Q: The target is an alpha beta superfamily hydrolase from Lactobacillaceae: MRKRNNVQKNGILLVGASQGGAVSALTASRHPRHIGALALMYPAFSITADAQARYSSYSQVPNRPDIFGITVGKAYYRGLFDMDLTHDATKFNGPVLIVHGQADDTVPIRYSRQAQHNFRNATLKEIPNARHGFSGADLNRSIKYMDDFVDNLKS

The starting minibinder is: MFRVIQPDDEAALEAMADFLLEVVKEAEKEREEAGPAARSTVSMREAYEAYEKAFAAHLARARRRGSVFPYSDGIIFYQFG

Modelled complex:
């Protein structure tokens, strides 16, 4: 019953992985009329918390900051001190699938557990022993979850 | 319809979200013009394989520019109805 109230038959599904997951969720939260459903693969809802843990404010970000030992531009941090993705990117009320590995050391699964709690209509599928990114059996399982999710959107 | 979208991986999250919204709006116009034919006929496996191929190509381009992005950032747009 709830699925019928939140699904448009000619709707658009965004499937996003990692940072693409966070971007997809943020877009749908701000513009829900354009998006019918989300499928989020290990979504990087940790990005704002990571930035805030590393630097006290945007003005404290150096010109050549790093993320996991990789240099990015300061502009990458713009806006990251003014929001919390687990709250600001979870305002979409349509159907959401989240798939996340329990052993993810890049984006701890607690961020998806919090996001699932905050979304009105999200299902979280945890994959035991999986890290960030899926391959082999874990990838096949995530694709199966996505197939089932899409089938339910179409019904 | 089905598309793989690659935002600028070094842009701020809000800029990437604005870019994605523009792509979604353009796809909506195409869907309205195509009517029932806009519905995607590819499987989710096919969509994910196209994403993986596009992501690998994206990483190769980023390395040639001298930038390395810490997160994957590809997005699949999928018309389900």
């Amino acid at each position: 019953m709830r699925k019928r109230n939140n699904v448009q038959k000619n709707g658009i599904l965004l499937v996003g992985a990692s940072q693409g997951g966070a971007v997809s969720a943020l877009t749908a939260s701000r513009h829900p009329r354009h998006i019918g459903a989300l499928a989020l693969m290990y979504p990087a809802f940790s990005i704002t918390a990571d930035a805030q843990a590393r630097y006290s404010s945007y003005s404290q970000v150096p010109n050549r900051p790093d993320i996991f030992g990789i240099t990015v531009g300061k502009a990458y941090y713009r806006g990251l001190f003014d929001m919390d993705l687990t709250h600001d990117a979870t305002k979409f009320n349509g159907p959401v699938l989240i798939v996340h590995g329990q052993a993810d050391d890049t984006v701890p699964i607690r961020y998806s557990r919090q996001a699932q709690h905050n979304f009105r209509n999200a299902t979280l599928k945890e994959i035991p022993n999986a890290r960030h990114g899926f391959s082999g059996a874990d990838l096949n399982r995530s694709i199966k979850y996505m197939d089932d999710f899409v089938d339910n959107l179409k019904s | 319809m089905f598309r793989v979208i690659q935002p600028d991986d070094e842009a701020a999250l809000e800029a990437m979200a604005d870019f994605l919204l523009e792509v979604v709006k353009e796809a909506e116009k195409e869907r309205e013009e195509a009517g029932p034919a806009a519905r995607s006929t590819v499987s989710m496996r096919e969509a994910y394989e196209a994403y993986e191929k596009a992501f690998a190509a994206h990483l190769a381009r980023a390395r040639r520019r001298g930038s390395v992005f810490p997160y994957s950032d590809g997005i699949i747009f999928y018309q389900f109805g």

A: Every structure and binding outcome here comes from prediction, not measurement.

Q: After A12→P, how well does this binder bind?

A: It is predicted to bind far better than before, so this variant becomes the parent sequence. The loop residue trades its contact with target R78 for A75, while binder E10 and E14 reach target V72 and M83, respectively. Proline may stiffen the approach to helix 1 in a useful shape.

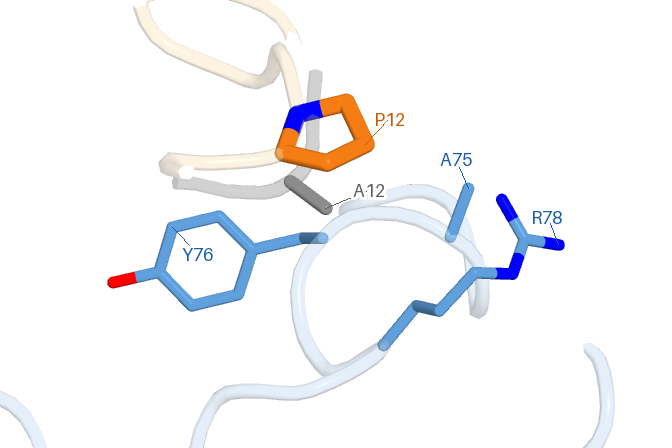
A12→P beside target A75, Y76 and R78, with the old side chain gray, the new one orange and target residues blue. Each close-up shows one of several predicted models, with close polar atoms joined by dashes; a bond that most other predictions lack is treated as absent in the text.

Q: If we make Y78→I, do we lose affinity?

A: Yes, predicted affinity falls, and the parent sequence stands. Both residues lie against target L13 and form a backbone hydrogen bond with it from strand 2, so the local contacts don't explain the drop. Elsewhere, binder Y48 loses target M146.

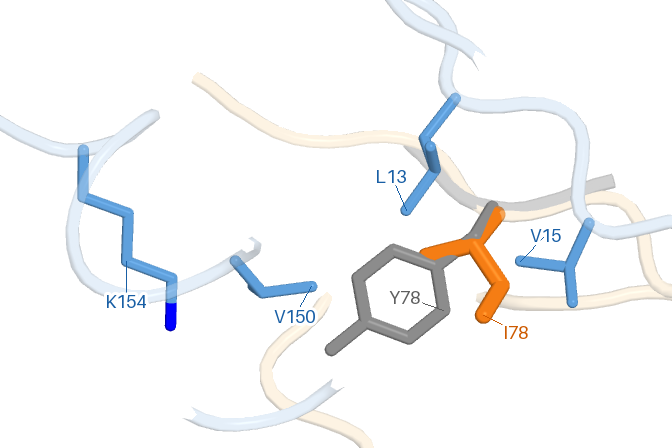
Y78→I with target L13, V15, V150 and K154.

Q: How would binding shift if the binder took on L21→M, Y71→F and I75→Y?

A: It would be expected to weaken sharply, so none is kept. Without its hydroxyl, loop residue 71 loses the hydrogen bond to target D50, and its backbone bonds to target S18 and Q19 also go. Binder M21 adds target T27, and Y75 keeps the isoleucine's contacts. That makes Y71→F the likeliest cause, though it isn't isolated.

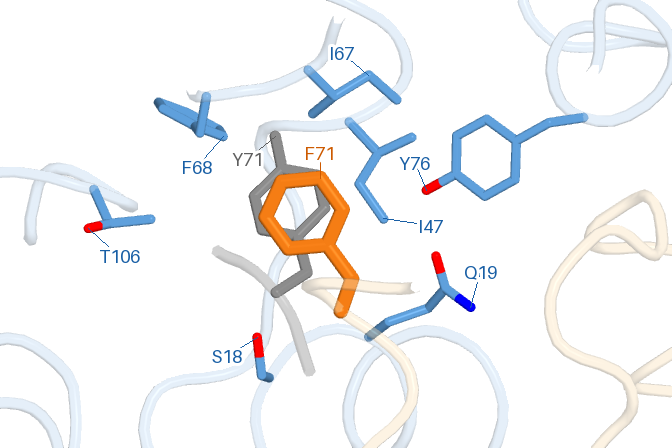
Y71→F among target S18, Q19, I47, I67 and F68.

Q: How well does the binder do after F80→W?

A: Predicted binding is weaker than before, and F80 stays. Near the binder's C-terminus, tryptophan keeps the old contacts, adds target N10, G36 and A37, and hydrogen-bonds to the backbone of target L153. Binder D73 loses its bond to target Y42, but the contacts offer no clear explanation.

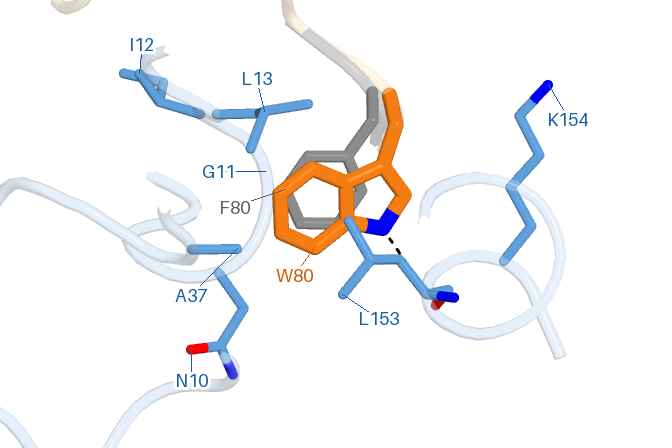
F80→W near target N10, G11, A37 and L153.

Q: Do D9→S, R45→M and G81→L cost us affinity?

A: Yes, modelled affinity falls steeply, and the variant is dropped. Binder S9 keeps the backbone bond to target Q19, but M45 in helix 2 loses the hydrogen bond to target N140. Terminal L81 settles against target residues that binder F80 also uses, while binder Y71 and G74 lose backbone bonds to target A17 through Q19. The leucine may shift the strand, but the substitutions can't be separated.

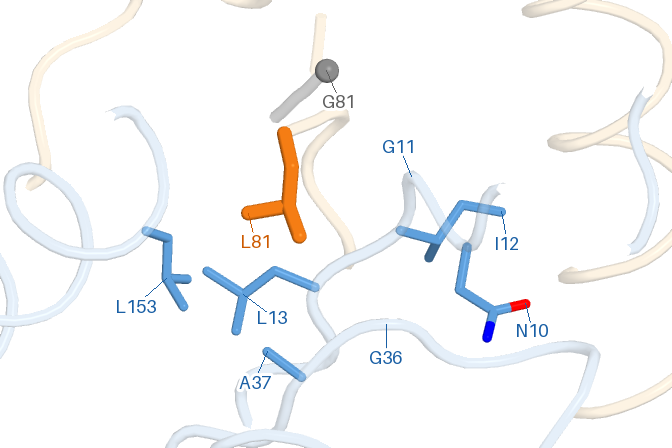
G81→L beside target G11, I12, L13, G36 and L153.

Q: What would F69→N and D73→G do to binding?

A: It is predicted to strengthen, and both enter the parent sequence. These loop positions give up contacts: 69 withdraws from target I67 and Y76, and 73 loses its hydrogen bond to target Y42. Meanwhile, binder E10 bonds to the backbone of target G73, and binder L13 reaches target Y76. Smaller residues may let the neighbouring parts seat better.

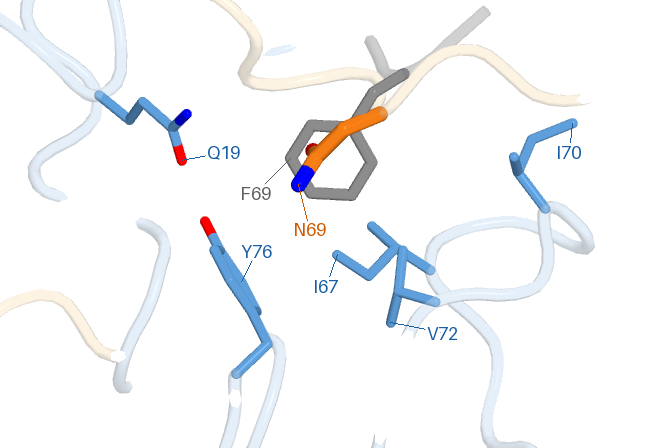
F69→N with target Q19, I67, V72 and Y76.

Q: After D9→N, L20→Q and V68→L, how well does it bind?

A: It is expected to do less well than before, so the parent sequence is unchanged. Binder N9 still bonds to target Q19, and position 68 remains peripheral. In helix 1, Q20 adds hydrogen bonds to target S24 and T27, yet that helix loses contact with target L26 and M83. Burying a polar amide may cost more than its bonds repay, though the other substitutions could contribute.

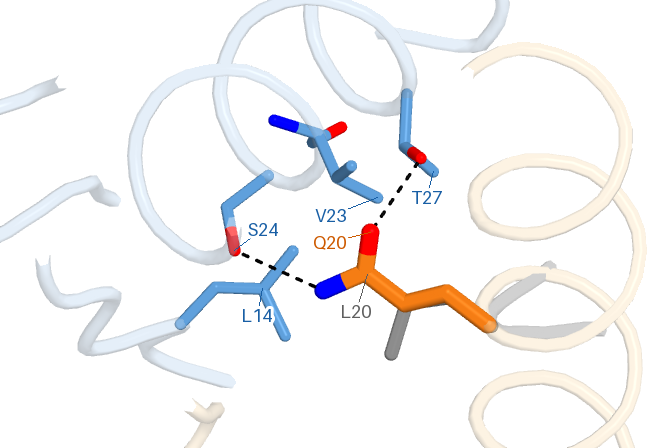
L20→Q among target L14, V23, S24 and T27.

Q: If we make G73→Y and F80→R, does affinity suffer?

A: Yes, it is predicted to fall a long way, and neither is retained. Binder Y73 only grazes the target. R80 loses the backbone bond to target G11 and the nonpolar contacts with target I12, L13 and L153, and brings positive charge near target K154. That plausibly accounts for much of the loss.

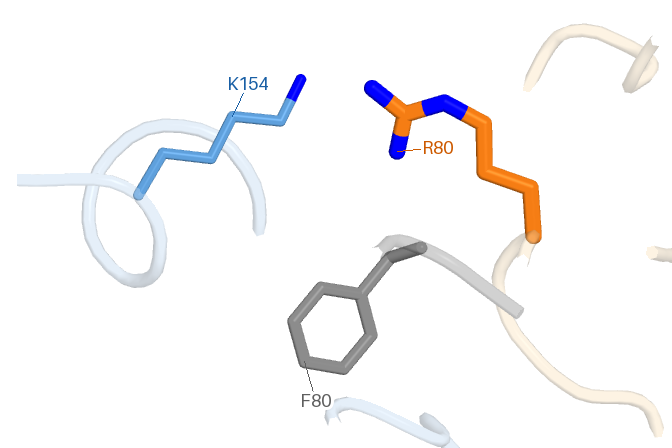
F80→R near target K154, with the old binder laid onto the new pose.

Q: How would binding respond to L13→S and F80→M?

A: Computed binding weakens, so both are set aside. In helix 1, leucine fills a hydrophobic patch of target V23, I47, Y76, L80 and M83, which small, polar serine largely vacates. Binder M80 keeps the bond to target G11 but trades target I12 for V150. The emptied patch seems the likelier cause.

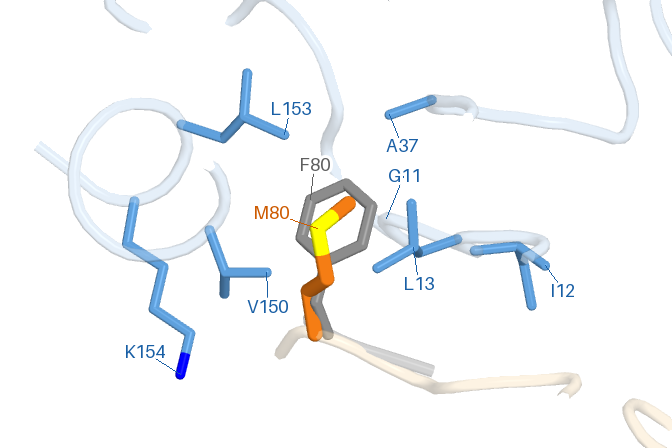
F80→M with target G11, I12, L13, V150 and L153.

Q: With E14→Y and L20→I, how well does it bind?

A: It is predicted to bind about as well as before, and the parent sequence stays. Binder Y14 gives up the salt bridge from helix 1 to target R30, while I20 still meets target L14 and T27. The bridge may be dispensable, or offset by new contacts such as binder I75 with target L14.

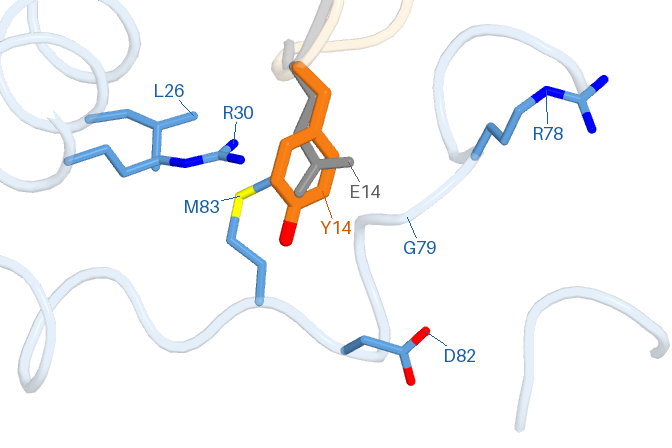
E14→Y beside target L26, R30 and M83.

Q: Do we lose affinity with K25→R?

A: No, predicted affinity holds, though the substitution isn't adopted. The lysine in helix 1 rests against target H34 and arginine only brushes it, suggesting that this contact matters little.

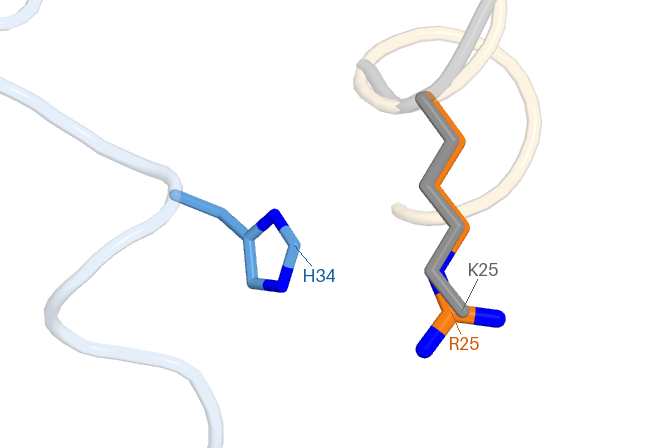
K25→R next to target H34.

Q: How would binding shift with L13→F and R45→Y?

A: It would not be expected to shift, and neither carries forward. Binder F13 occupies much the same hydrophobic patch, exchanging target M83 for A22 and adding a backbone bond to target Y76. Binder Y45 keeps target I143 and adds D147. Hydrogen bonds lost from binder E10 and S67 may cancel those gains.

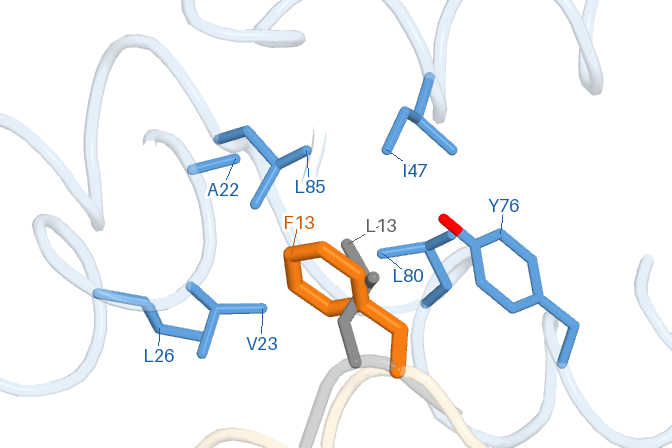
L13→F among target A22, V23, I47, Y76 and L80.

Q: After L13→V and I75→M, how does the binder fare?

A: Modelled binding is about the same, leaving the parent sequence in place. Valine no longer reaches target Y76 or L80 but holds V23, I47 and M83. In strand 2, methionine covers target G20 and V23 as isoleucine does. Both positions seem to tolerate some variety in nonpolar shape.

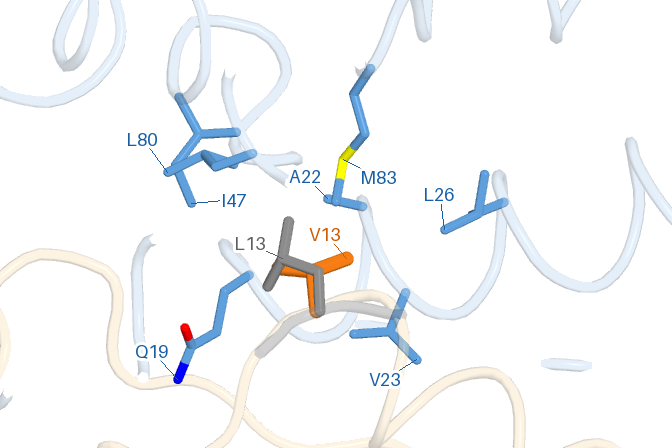
L13→V with target V23, I47, L80 and M83.

Q: If we make K25→A, is affinity lost?

A: No, it is expected to hold, and the parent sequence keeps K25. Alanine has no steady contact with the target, which again suggests that touching target H34 from here is optional.

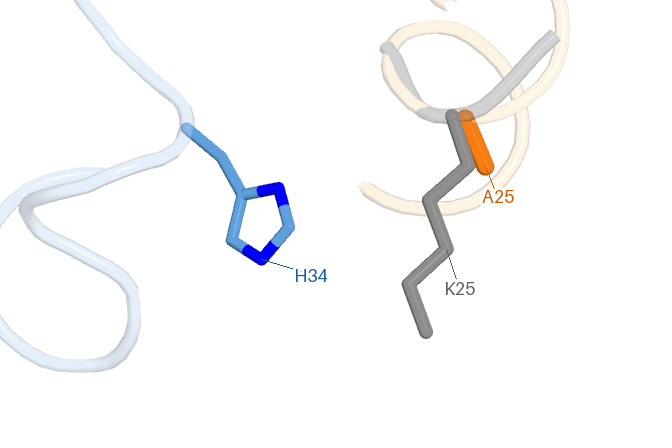
K25→A next to target H34.

Q: What happens to binding if the binder takes on E10→F, I76→V and Y78→F?

A: It is predicted to weaken, and the variant is discarded. Binder F10 loses glutamate's hydrogen bond to the backbone of target G73. Strand 2 keeps its backbone bonds at both positions, but the shorter V76 no longer nestles against target V15, while F78 still meets target L13. Either loss could matter.

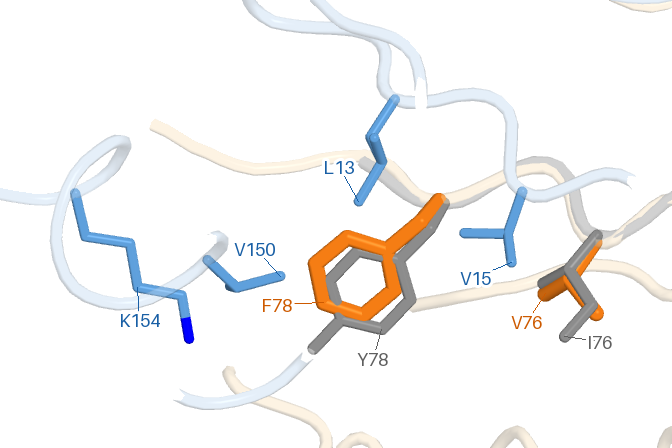
Y78→F and I76→V with target L13, V15, V150 and K154.

Q: After R39→E, R45→L and Y78→I, how well does it bind?

A: It is expected to bind about as well as before, with no change to the parent sequence. Binder position 39 has no steady target contact either way, L45 draws back from target I143, and I78 keeps its pairing with target L13. Since Y78→I alone fares worse in an earlier background, its cost may depend on context or be offset here.

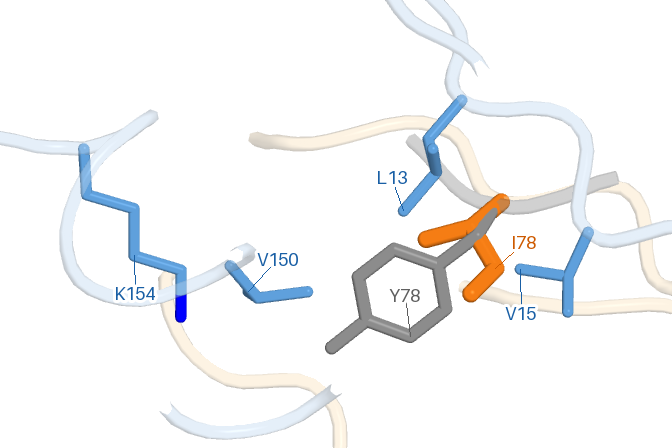
Y78→I beside target L13, V15, V150 and K154.

Q: If we make L21→F, Y48→W and F77→L, do we lose affinity?

A: No, we are predicted to gain it, and all three join the parent sequence. In helix 2, W48 gives up target I143 but reaches V15 and M41 while keeping L139 and M146. Binder F21 adds target T27 to H31 and H34, and L77 preserves contact with target I12 and L14. The larger rings may fill their sites better, though no substitution earns the credit alone.

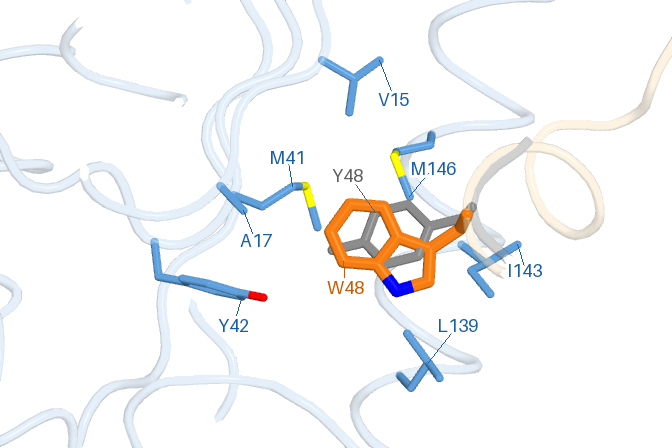
Y48→W among target V15, M41, L139, I143 and M146.

Q: How would binding shift with Q79→N?

A: It is predicted to stay level, so Q79 remains. Either amide in strand 2 only skims target G11, so shortening it presumably changes little.

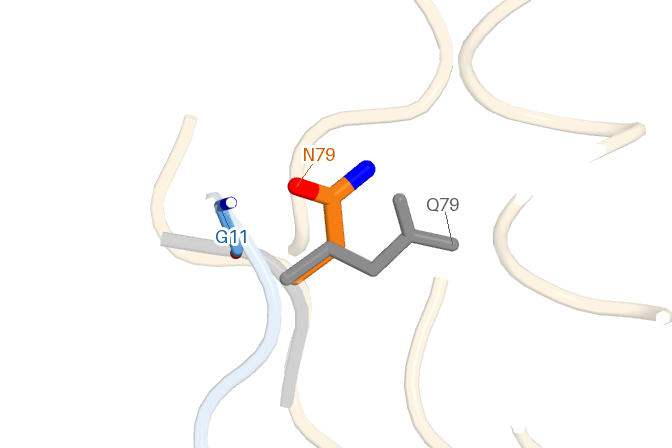
Q79→N near target G11.

Q: Which variant comes out best overall?

A: The one carrying A12→P, L21→F, Y48→W, F69→N, D73→G and F77→L, with a confidently modelled interface and far better predicted binding than the start: MFRVIQPDDEAPLEAMADFLFEVVKEAEKEREEAGPAARSTVSMREAWEAYEKAFAAHLARARRRGSVNPYSGGIILYQFG

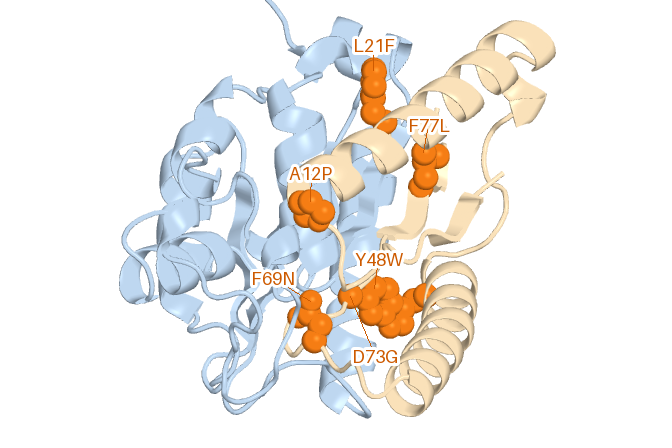
The whole final complex, with the target pale blue, the binder pale orange and side chains that differ from the start as orange spheres.

Q: What does this target want from a binder?

A: The predictions favor backbone pairing from binder G74, I76, Y78 and F80 to target A17, V15, L13 and G11, respectively, with tyrosine at binder 71 bonding to target D50. They favor nonpolar side chains at binder 13 and 20, proline at 12 and phenylalanine at 80. Binder N69 with G73, and F21 with W48 and L77, are favored as groups, while position 25 appears permissive.

They argue against tryptophan at binder 80. With less certainty, because the substitutions come in combinations, they also disfavor arginine there, polar residues at 13 or 20, removing the hydroxyl at 71, and bulk at 81.